# Changes to a nanobody against a Clostridium DUF2922 protein

The target was a DUF2922 domain-containing protein from Clostridium.

Target sequence: MSKLLVMNFITNKGKKMNIKVKDIKPDIEEETVAEVMNAIIDKNVFLSAAGKPVEIASAQVVETTVTDIDV

Starting nanobody, numbered sequentially rather than by an antibody scheme: EVQLVESGGGLVQPGGSLRLSCAASGRLFFIYSVGWFRQAPGKGRELVASIRIITGSTYYPDSVEGRFTISRDNAKRMVYLQMNSLRAEDTAVYYCAASSGTDTEERYRYWGQGTQVTVSS

Computed backbone of the complex, before any changes:
């Protein structure tokens, strides 16, 4: 069972963007996520058609499970 | 929700000192920086100090450089403004505010109620 970290930002063009990290540790701390998001803004190395990230919007941990249905 | 509460304002003589405090509560995860703003009657708000919560990096405009010092205590969720060598023109309501991103007043989305600082003989 894997967990996906989704980090959502507002860009310098006023648009939304996100960055996803697969296979995060199950006990990731909120402070660690904040440090990563700050670093993404500060390093200024992520660029998309929507612009570069300049503002923290939100973050989520997404977990996916698959259950077989016996029919 | 994020809540900011200022304290430490009051009346002080010219040349005196005050220390303002800002207590933060709620979901603080998306705070990028904290700033102190002031607003005198009939004037717009102006930034007088800011600090990056993760890095500790600080900024001051020329009008207060060398007189004001911003600091943080992340464990206590506190930000402080030490104001020294106060002048009559420092009289204003002082606001603590938190930003979710870089370098514009528009990104300061969370504001306290303000605390009055009066510098008068």
């Amino acid at each position: 069972m894997s967990k996906l970290l989704v980090m959502n930002f507002i860009t310098n063009k006023g648009k939304k963007m996100n960055i996803k990290v697969k296979d995060i540790k199950p006990d990731i701390e909120e402070e660690t996520v904040a440090e990563v998001m700050n670093a993404i803004i500060d390093k200024n190395v992520f660029l998309s058609a929507a612009g570069k990230p300049v503002e923290i919007a939100s973050a989520q941990v997404v977990e996916t499970t698959v259950t077989d249905i016996d029919v | 929700e994020v809540q900011l509460v200022e304290s430490g304002g009051g009346l002080v003589q010219p040349g005196g000192s005050l220390r303002l405090s800002c207590a933060a509560s709620g979901r603080l995860f998306f705070i990028y920086s904290v700033g102190w703003f002031r607003q005198a009657p009939g004037k717009g708000r102006e930034l007088v100090a800011s600090i990056r919560i993760i890095t500790g990096s600080t900024y001051y405009p020329d009008s207060v450089e060398g007189r004001f010092t911003i600091s943080r205590d992340n464990a206590k969720r506190m930000v402080y403004l030490q104001m020294n060598s106060l002048r009559a023109e420092d009289t204003a309501v002082y606001y603590c505010a938190a930003s979710s991103g870089t370098d514009t007043e528009e990104r300061y989305r969370y504001w306290g109620q303000g605390t009055q600082v009066t510098v008068s003989s």

All structures and binding outcomes here were computed predictions, with no experiment behind them.

1. Y32F with S100N appeared, in the prediction, to impair binding severely, and the mutant could not be placed reliably on the target. In the starting binder, Y32 of CDR1 lay against target N38 and I41 and hydrogen-bonded to D42. S100 of CDR3 hydrogen-bonded to target E55 and paired its backbone with that of I56. Phenylalanine lacks tyrosine's hydroxyl and asparagine is larger than serine, so either change could have been responsible. The starting sequence remained the working design.

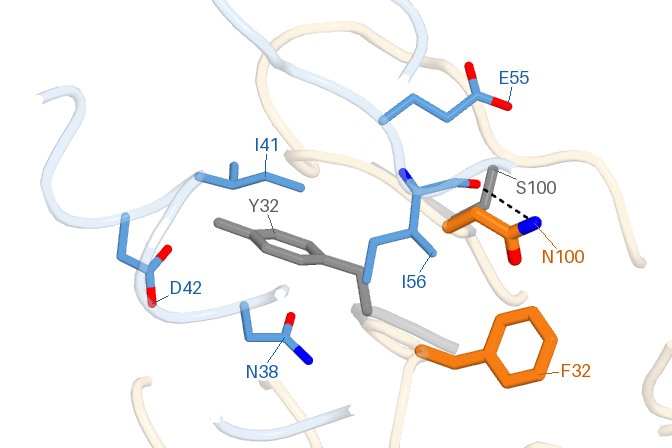
Y32F and S100N beside target N38, I41, D42, E55 and I56, with old side chains in gray, new ones in orange and target residues in blue. Each close-up shows one of several predicted models, with close polar atoms joined by dashes; a bond that most other predictions lack is treated as absent in the text.

2. What F30L produced was tighter predicted binding. In CDR1, F30 had rested on target I56, whereas the smaller leucine only grazed I56 and A57. Elsewhere, binder F29 gained a backbone hydrogen bond to target E30, and binder I54 gained contact with target A34. Removing a bulky ring may have let its neighbours settle more closely. F30L entered the working design.

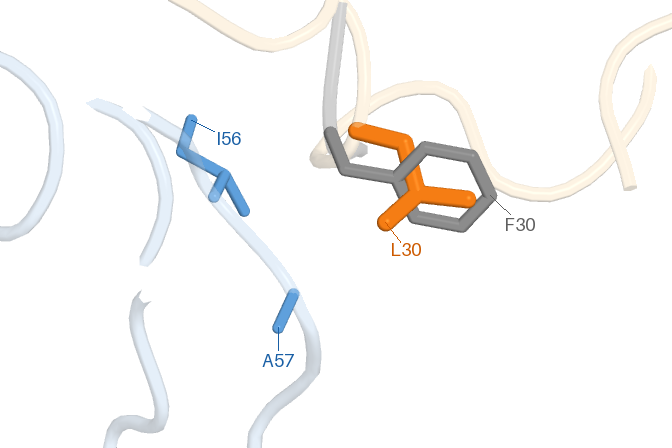
F30L beside target I56 and A57.

3. The mutant with I54V and T104R showed essentially unchanged binding in the model. At binder position 54, in CDR2, the shorter valine still lay against E35 and N38 of the target's helix but no longer reached A34. Position 104, in CDR3, made no lasting contact as either threonine or arginine. This mutant was not kept.

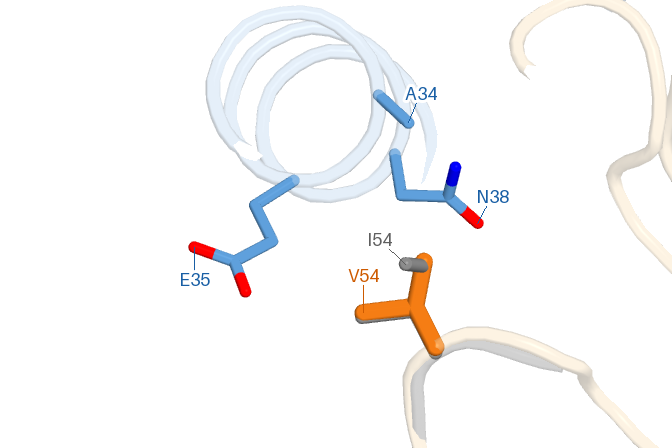
I54V beside target A34, E35 and N38.

4. S100Y with G101Y was predicted to leave the nanobody far less able to bind, and no dependable complex emerged. Binder S100 and T102 had formed backbone hydrogen bonds with I56 and V54 of a target strand, while G101 between them just brushed target V54 and E55. Such pairing needs the chains to lie close together, which two large rings may have prevented. Both changes were dropped.

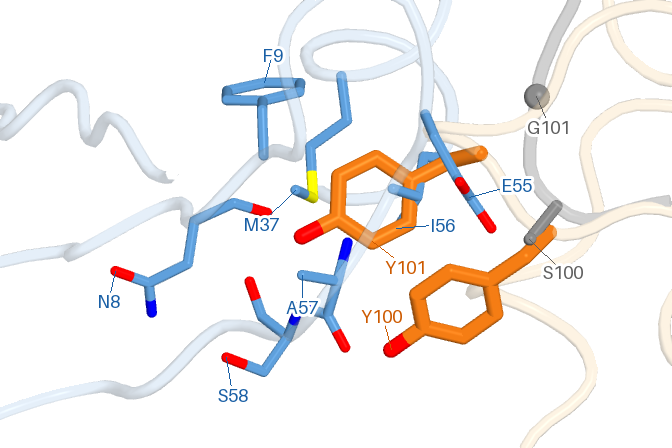
S100Y and G101Y laid onto the working design's pose, among target residues including F9, M37, E55 and I56.

5. Relative to the working design, the mutant with I31L and G101K was a much weaker predicted binder. It had no trustworthy placement and was discarded. Binder I31, in CDR1, had only skimmed target N38, and G101 had made similarly light contact with the target strand, so the contacts explained little. A long lysine may not have fitted where glycine sat, but its effect could not be separated from that of I31L.

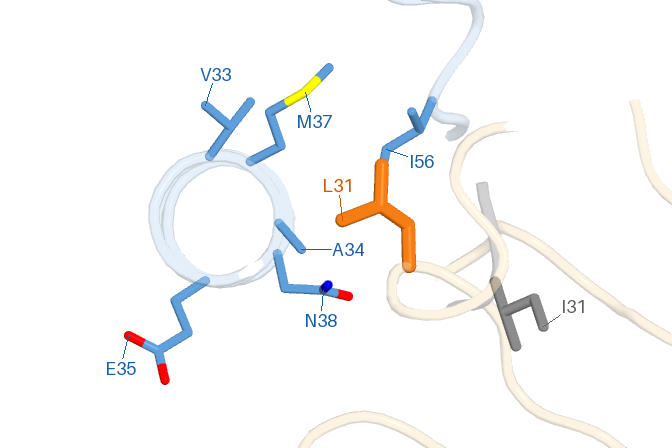
I31L near target residues including A34, M37, N38 and I56.

6. With R52I and G101A, the modelled interaction was badly undermined, leaving the binder's position uncertain. In CDR2, R52 had hydrogen-bonded to target N38 and formed a salt bridge with D42, neither of which an isoleucine side chain can do. Alanine meanwhile added a methyl group next to the target strand. Either might have caused the loss, and neither was retained.

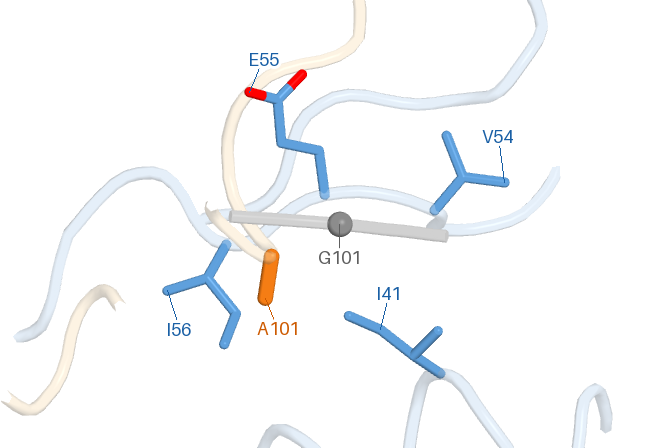
G101A laid onto the working design's pose, beside target I41, V54, E55 and I56.

7. G101S alone appeared to impair predicted binding severely. No reliable complex formed, and the change was rejected. This mutant isolated the glycine, whose faint contact with target V54 and E55 had understated its importance. Glycine fits tight spaces and adopts backbone angles that are unfavourable for other residues, and CDR3 probably depended on at least one of those properties.

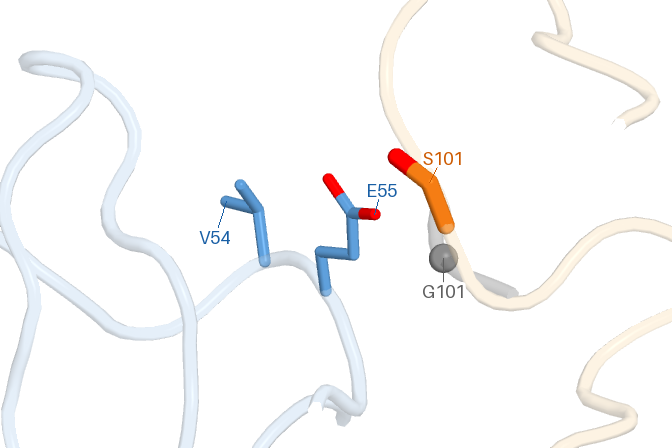
G101S beside target V54 and E55.

8. What Y32R and S100T produced together was far weaker predicted binding, with no convincing arrangement on the target. Arginine could in principle have paired with target D42, but it lacked the flat ring that binder Y32 had laid against target N38 and I41. Threonine kept a hydroxyl like the one beside target E55, making it chemically the milder change, although this mutant could not apportion the loss. The working design stayed as it was.

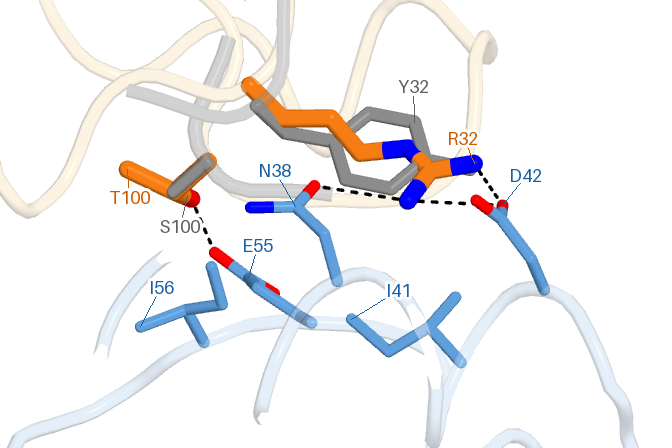
Y32R and S100T beside target N38, I41, D42, E55 and I56.

9. The mutant with F29Y and I54V showed better computed binding. Binder F29 had sat between the target's helix and strand, against E30, A34, I56, S58 and A59. Tyrosine preserved those contacts and added a hydrogen bond to the backbone of target A59. Binder V54 touched target A34, E35 and N38, just as isoleucine had. The new hydrogen bond was a plausible source of the gain, though F29Y was not tested alone. Both changes joined the working design.

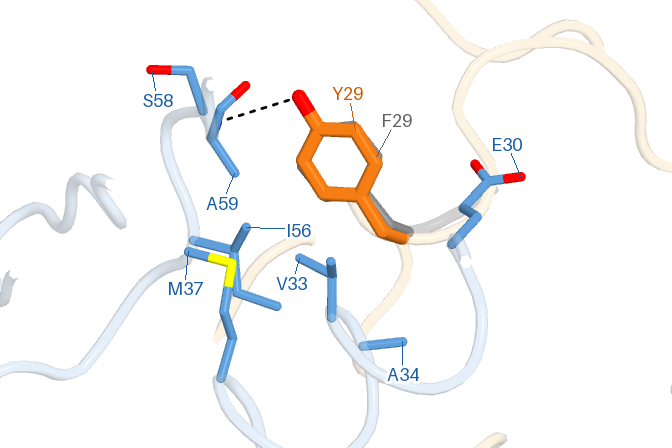
F29Y among target E30, V33, A34, M37, I56, S58 and A59.

10. Y29F with R52K was expected to leave the nanobody much less able to bind. Phenylalanine still packed broadly but lost the hydrogen bond to target A59. Lysine kept the salt bridge with target D42 but lost arginine's hydrogen bond to N38, so conserving the charge did not conserve every interaction. Binder Y32 gained packing against target D42, while binder L28 lost its backbone bond to target E30 and binder V54 lost contact with target A34. Either change may have contributed, and both were set aside.

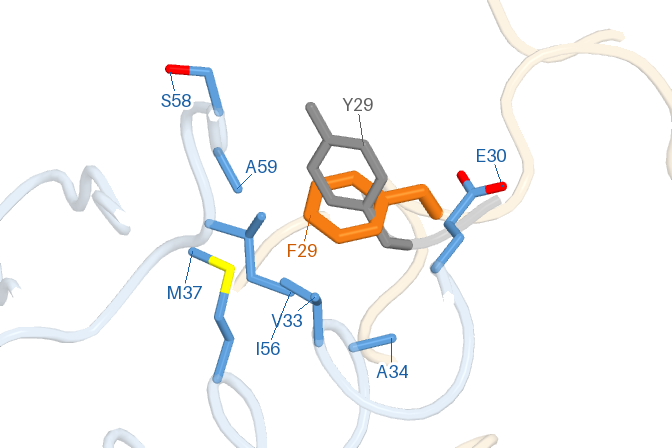
Y29F among target E30, V33, A34, M37, I56, S58 and A59.

11. As a variant of the working design, S100T with Y108V was a stronger predicted binder. Threonine made the same contacts as serine, packing against and hydrogen-bonding to target E55 while pairing backbones with I56. Binder position 108, also in CDR3, had no persistent target contact before or after. The contacts therefore did not explain the gain. Both new residues are beta-branched and favour extended backbones, so either might have steadied the loop. Both were carried forward.

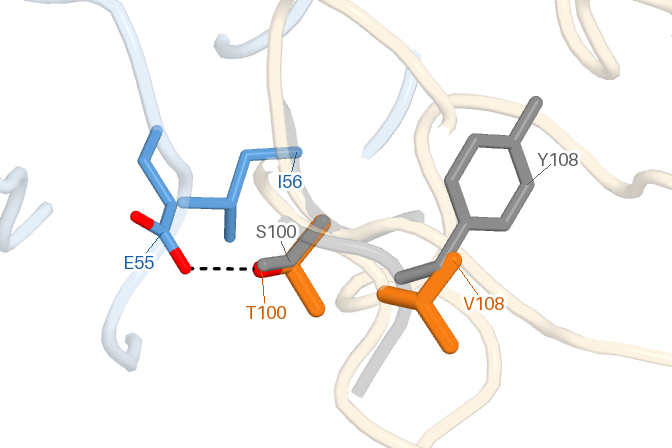
S100T and Y108V, shown with target E55 and I56.

12. Due to G101N, the predicted interaction was severely undermined. Glycine had lightly touched target V54 and E55, whereas the asparagine mutant could not be positioned with any certainty. Asparagine can often adopt backbone angles typical of glycine, so the result suggested, without proving, that space was the constraint here. The working design kept its glycine.

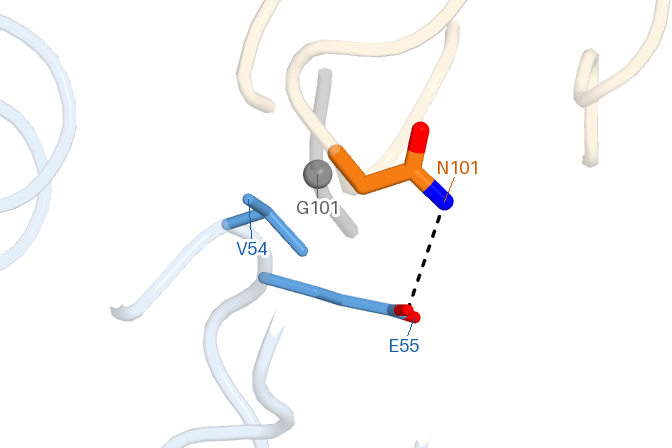
G101N beside target V54 and E55.

13. L28F appeared to have little or no effect on modelled binding. This CDR1 residue hydrogen-bonded to target E30 through its backbone, which phenylalanine did just as leucine had. A salt bridge also formed between binder R77 and target E30, but it brought no clear benefit, and the change was not adopted.

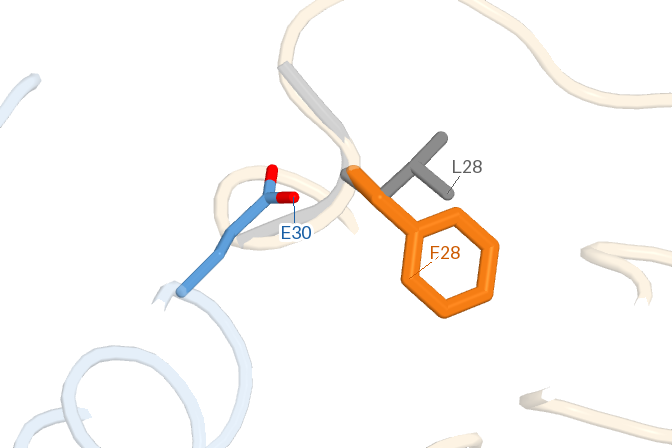
L28F beside target E30.

14. What Y29K produced was much weaker computed binding. The tyrosine had packed against target E30, V33, A34, M37, I56, S58 and A59 and hydrogen-bonded to the A59 backbone. Lysine held no stable contact at all, probably because a flexible, charged side chain was a poor match for this largely nonpolar patch. Binder L30 came to rest on target I56, but binder L28 lost its backbone bond to target E30. Y29 stayed in the working design.

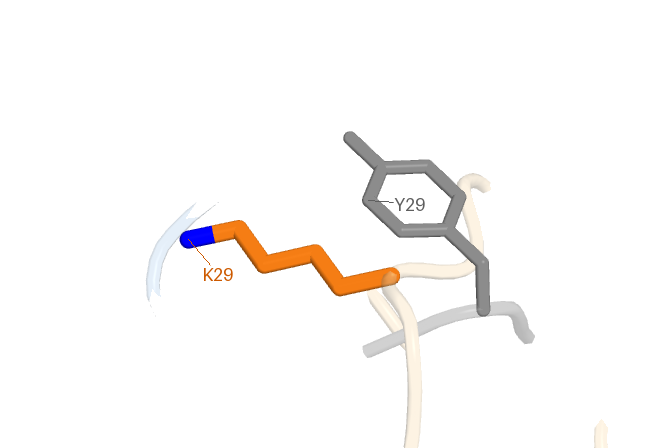
Y29K, with the earlier binder laid onto the mutant's pose.

15. The mutant with Y32K and R52I showed far poorer predicted binding and yielded no credible complex. Binder Y32 and R52 had both engaged N38 and D42 on the target's helix, with Y32 also covering I41. The changes removed the aromatic ring and the arginine's polar contacts together, and a positive charge at position 32 was apparently no substitute. Neither was kept.

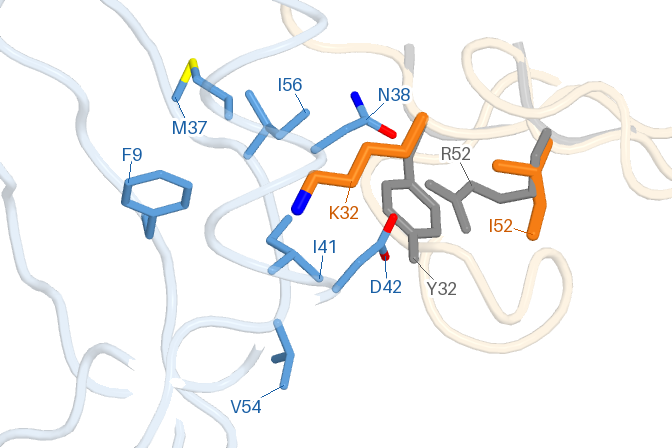
Y32K and R52I laid onto the working design's pose, among target residues including M37, N38, I41 and D42.

16. With L28T and T100S, the modelled interaction was undermined. Binder T28 kept the backbone bond to target E30 and even added a further hydrogen bond to it, while S100 reproduced threonine's contacts with target E55 and I56. However, binder Y29 lost its packing against target I56, which may have outweighed the new bond. The result was consistent with a preference for threonine at position 100, though L28T could also have been responsible. Both changes were dropped.

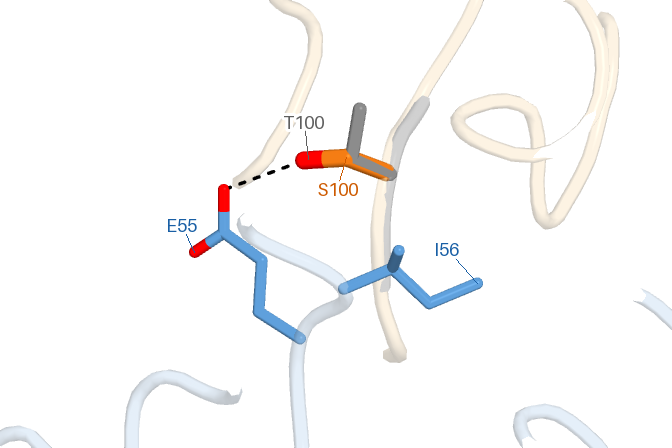
T100S beside target E55 and I56.

17. I31V with G101S appeared to impair predicted binding greatly. Binder V31 lost isoleucine's faint contact with target N38. S101 packed against target E55, but binder T100 stopped packing on that residue, binder R107 on target V54, and binder Y29 on target I56. Since G101S had been damaging alone, the serine probably made its contact at the expense of the surrounding interface. The mutant was discarded.

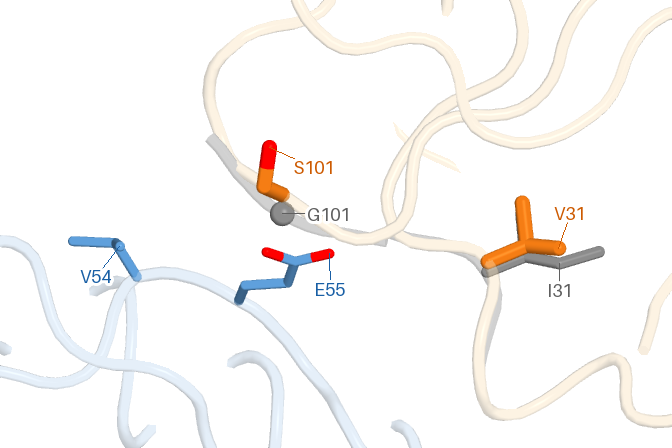
I31V and G101S, shown with target V54 and E55.

18. Y29F with L30T was predicted to leave the nanobody less able to bind. Binder T30 sat more firmly on target I56 than leucine had, but F29 packed only against target E30, S58 and A59 and lost the hydrogen bonds to E30 and A59. Binder L28 also lost its bond to target E30, and binder V54 its contact with target A34. The missing hydroxyl, the new neighbour or both may have shifted the ring. Neither change was retained.

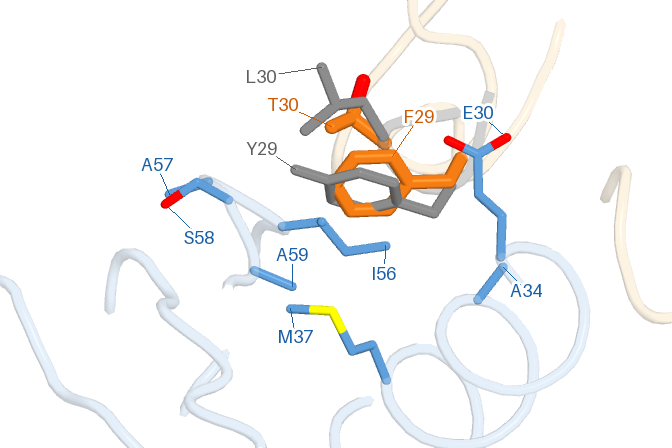
Y29F and L30T among target E30, A34, M37, I56, A57, S58 and A59.

The best design overall was mutant 11, which carried F29Y, F30L, I54V, S100T and Y108V. Its interface was modelled with confidence, and its predicted binding was far better than that of the starting nanobody.

Final sequence: EVQLVESGGGLVQPGGSLRLSCAASGRLYLIYSVGWFRQAPGKGRELVASIRIVTGSTYYPDSVEGRFTISRDNAKRMVYLQMNSLRAEDTAVYYCAASTGTDTEERVRYWGQGTQVTVSS

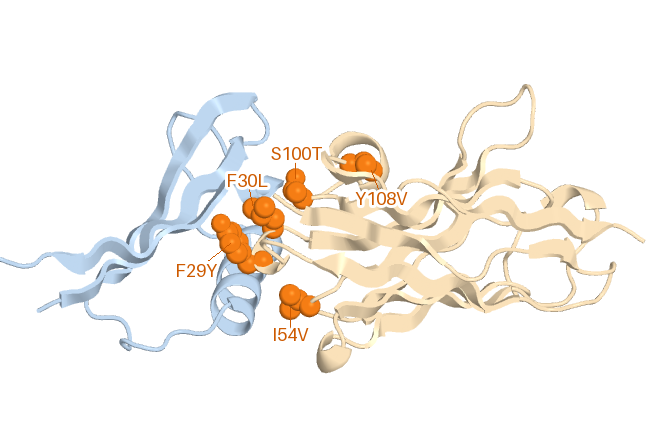
The final complex, with the target in pale blue, the binder in pale orange and the side chains that differ from the start as orange spheres.

The predictions favoured a binder that gripped the target's helix, its strand and the nonpolar patch between them. For that patch they preferred tyrosine at binder position 29, with a ring to cover target V33, A34, M37 and I56 and a hydroxyl to reach the A59 backbone. Beside it, leucine suited position 30 better than phenylalanine. On the helix, the favoured designs kept binder Y32 for packing and hydrogen bonding and R52 for polar contacts with target N38 and D42, although neither was ever changed alone. Binder position 54 accepted either valine or isoleucine.

Along the strand, the predictions favoured close backbone pairing through binder positions 100 and 102, with a small hydroxyl-bearing residue at 100 (threonine in the best design) and glycine at 101. Binder R107 and R109, which were never varied, supplied positive charge opposite target E55. The predictions argued against any of the side chains tried at 101, against lysine at 29 and, less directly, against replacing Y32 or R52. They also gave no reason to pursue an extra contact at the cost of the packing around Y29.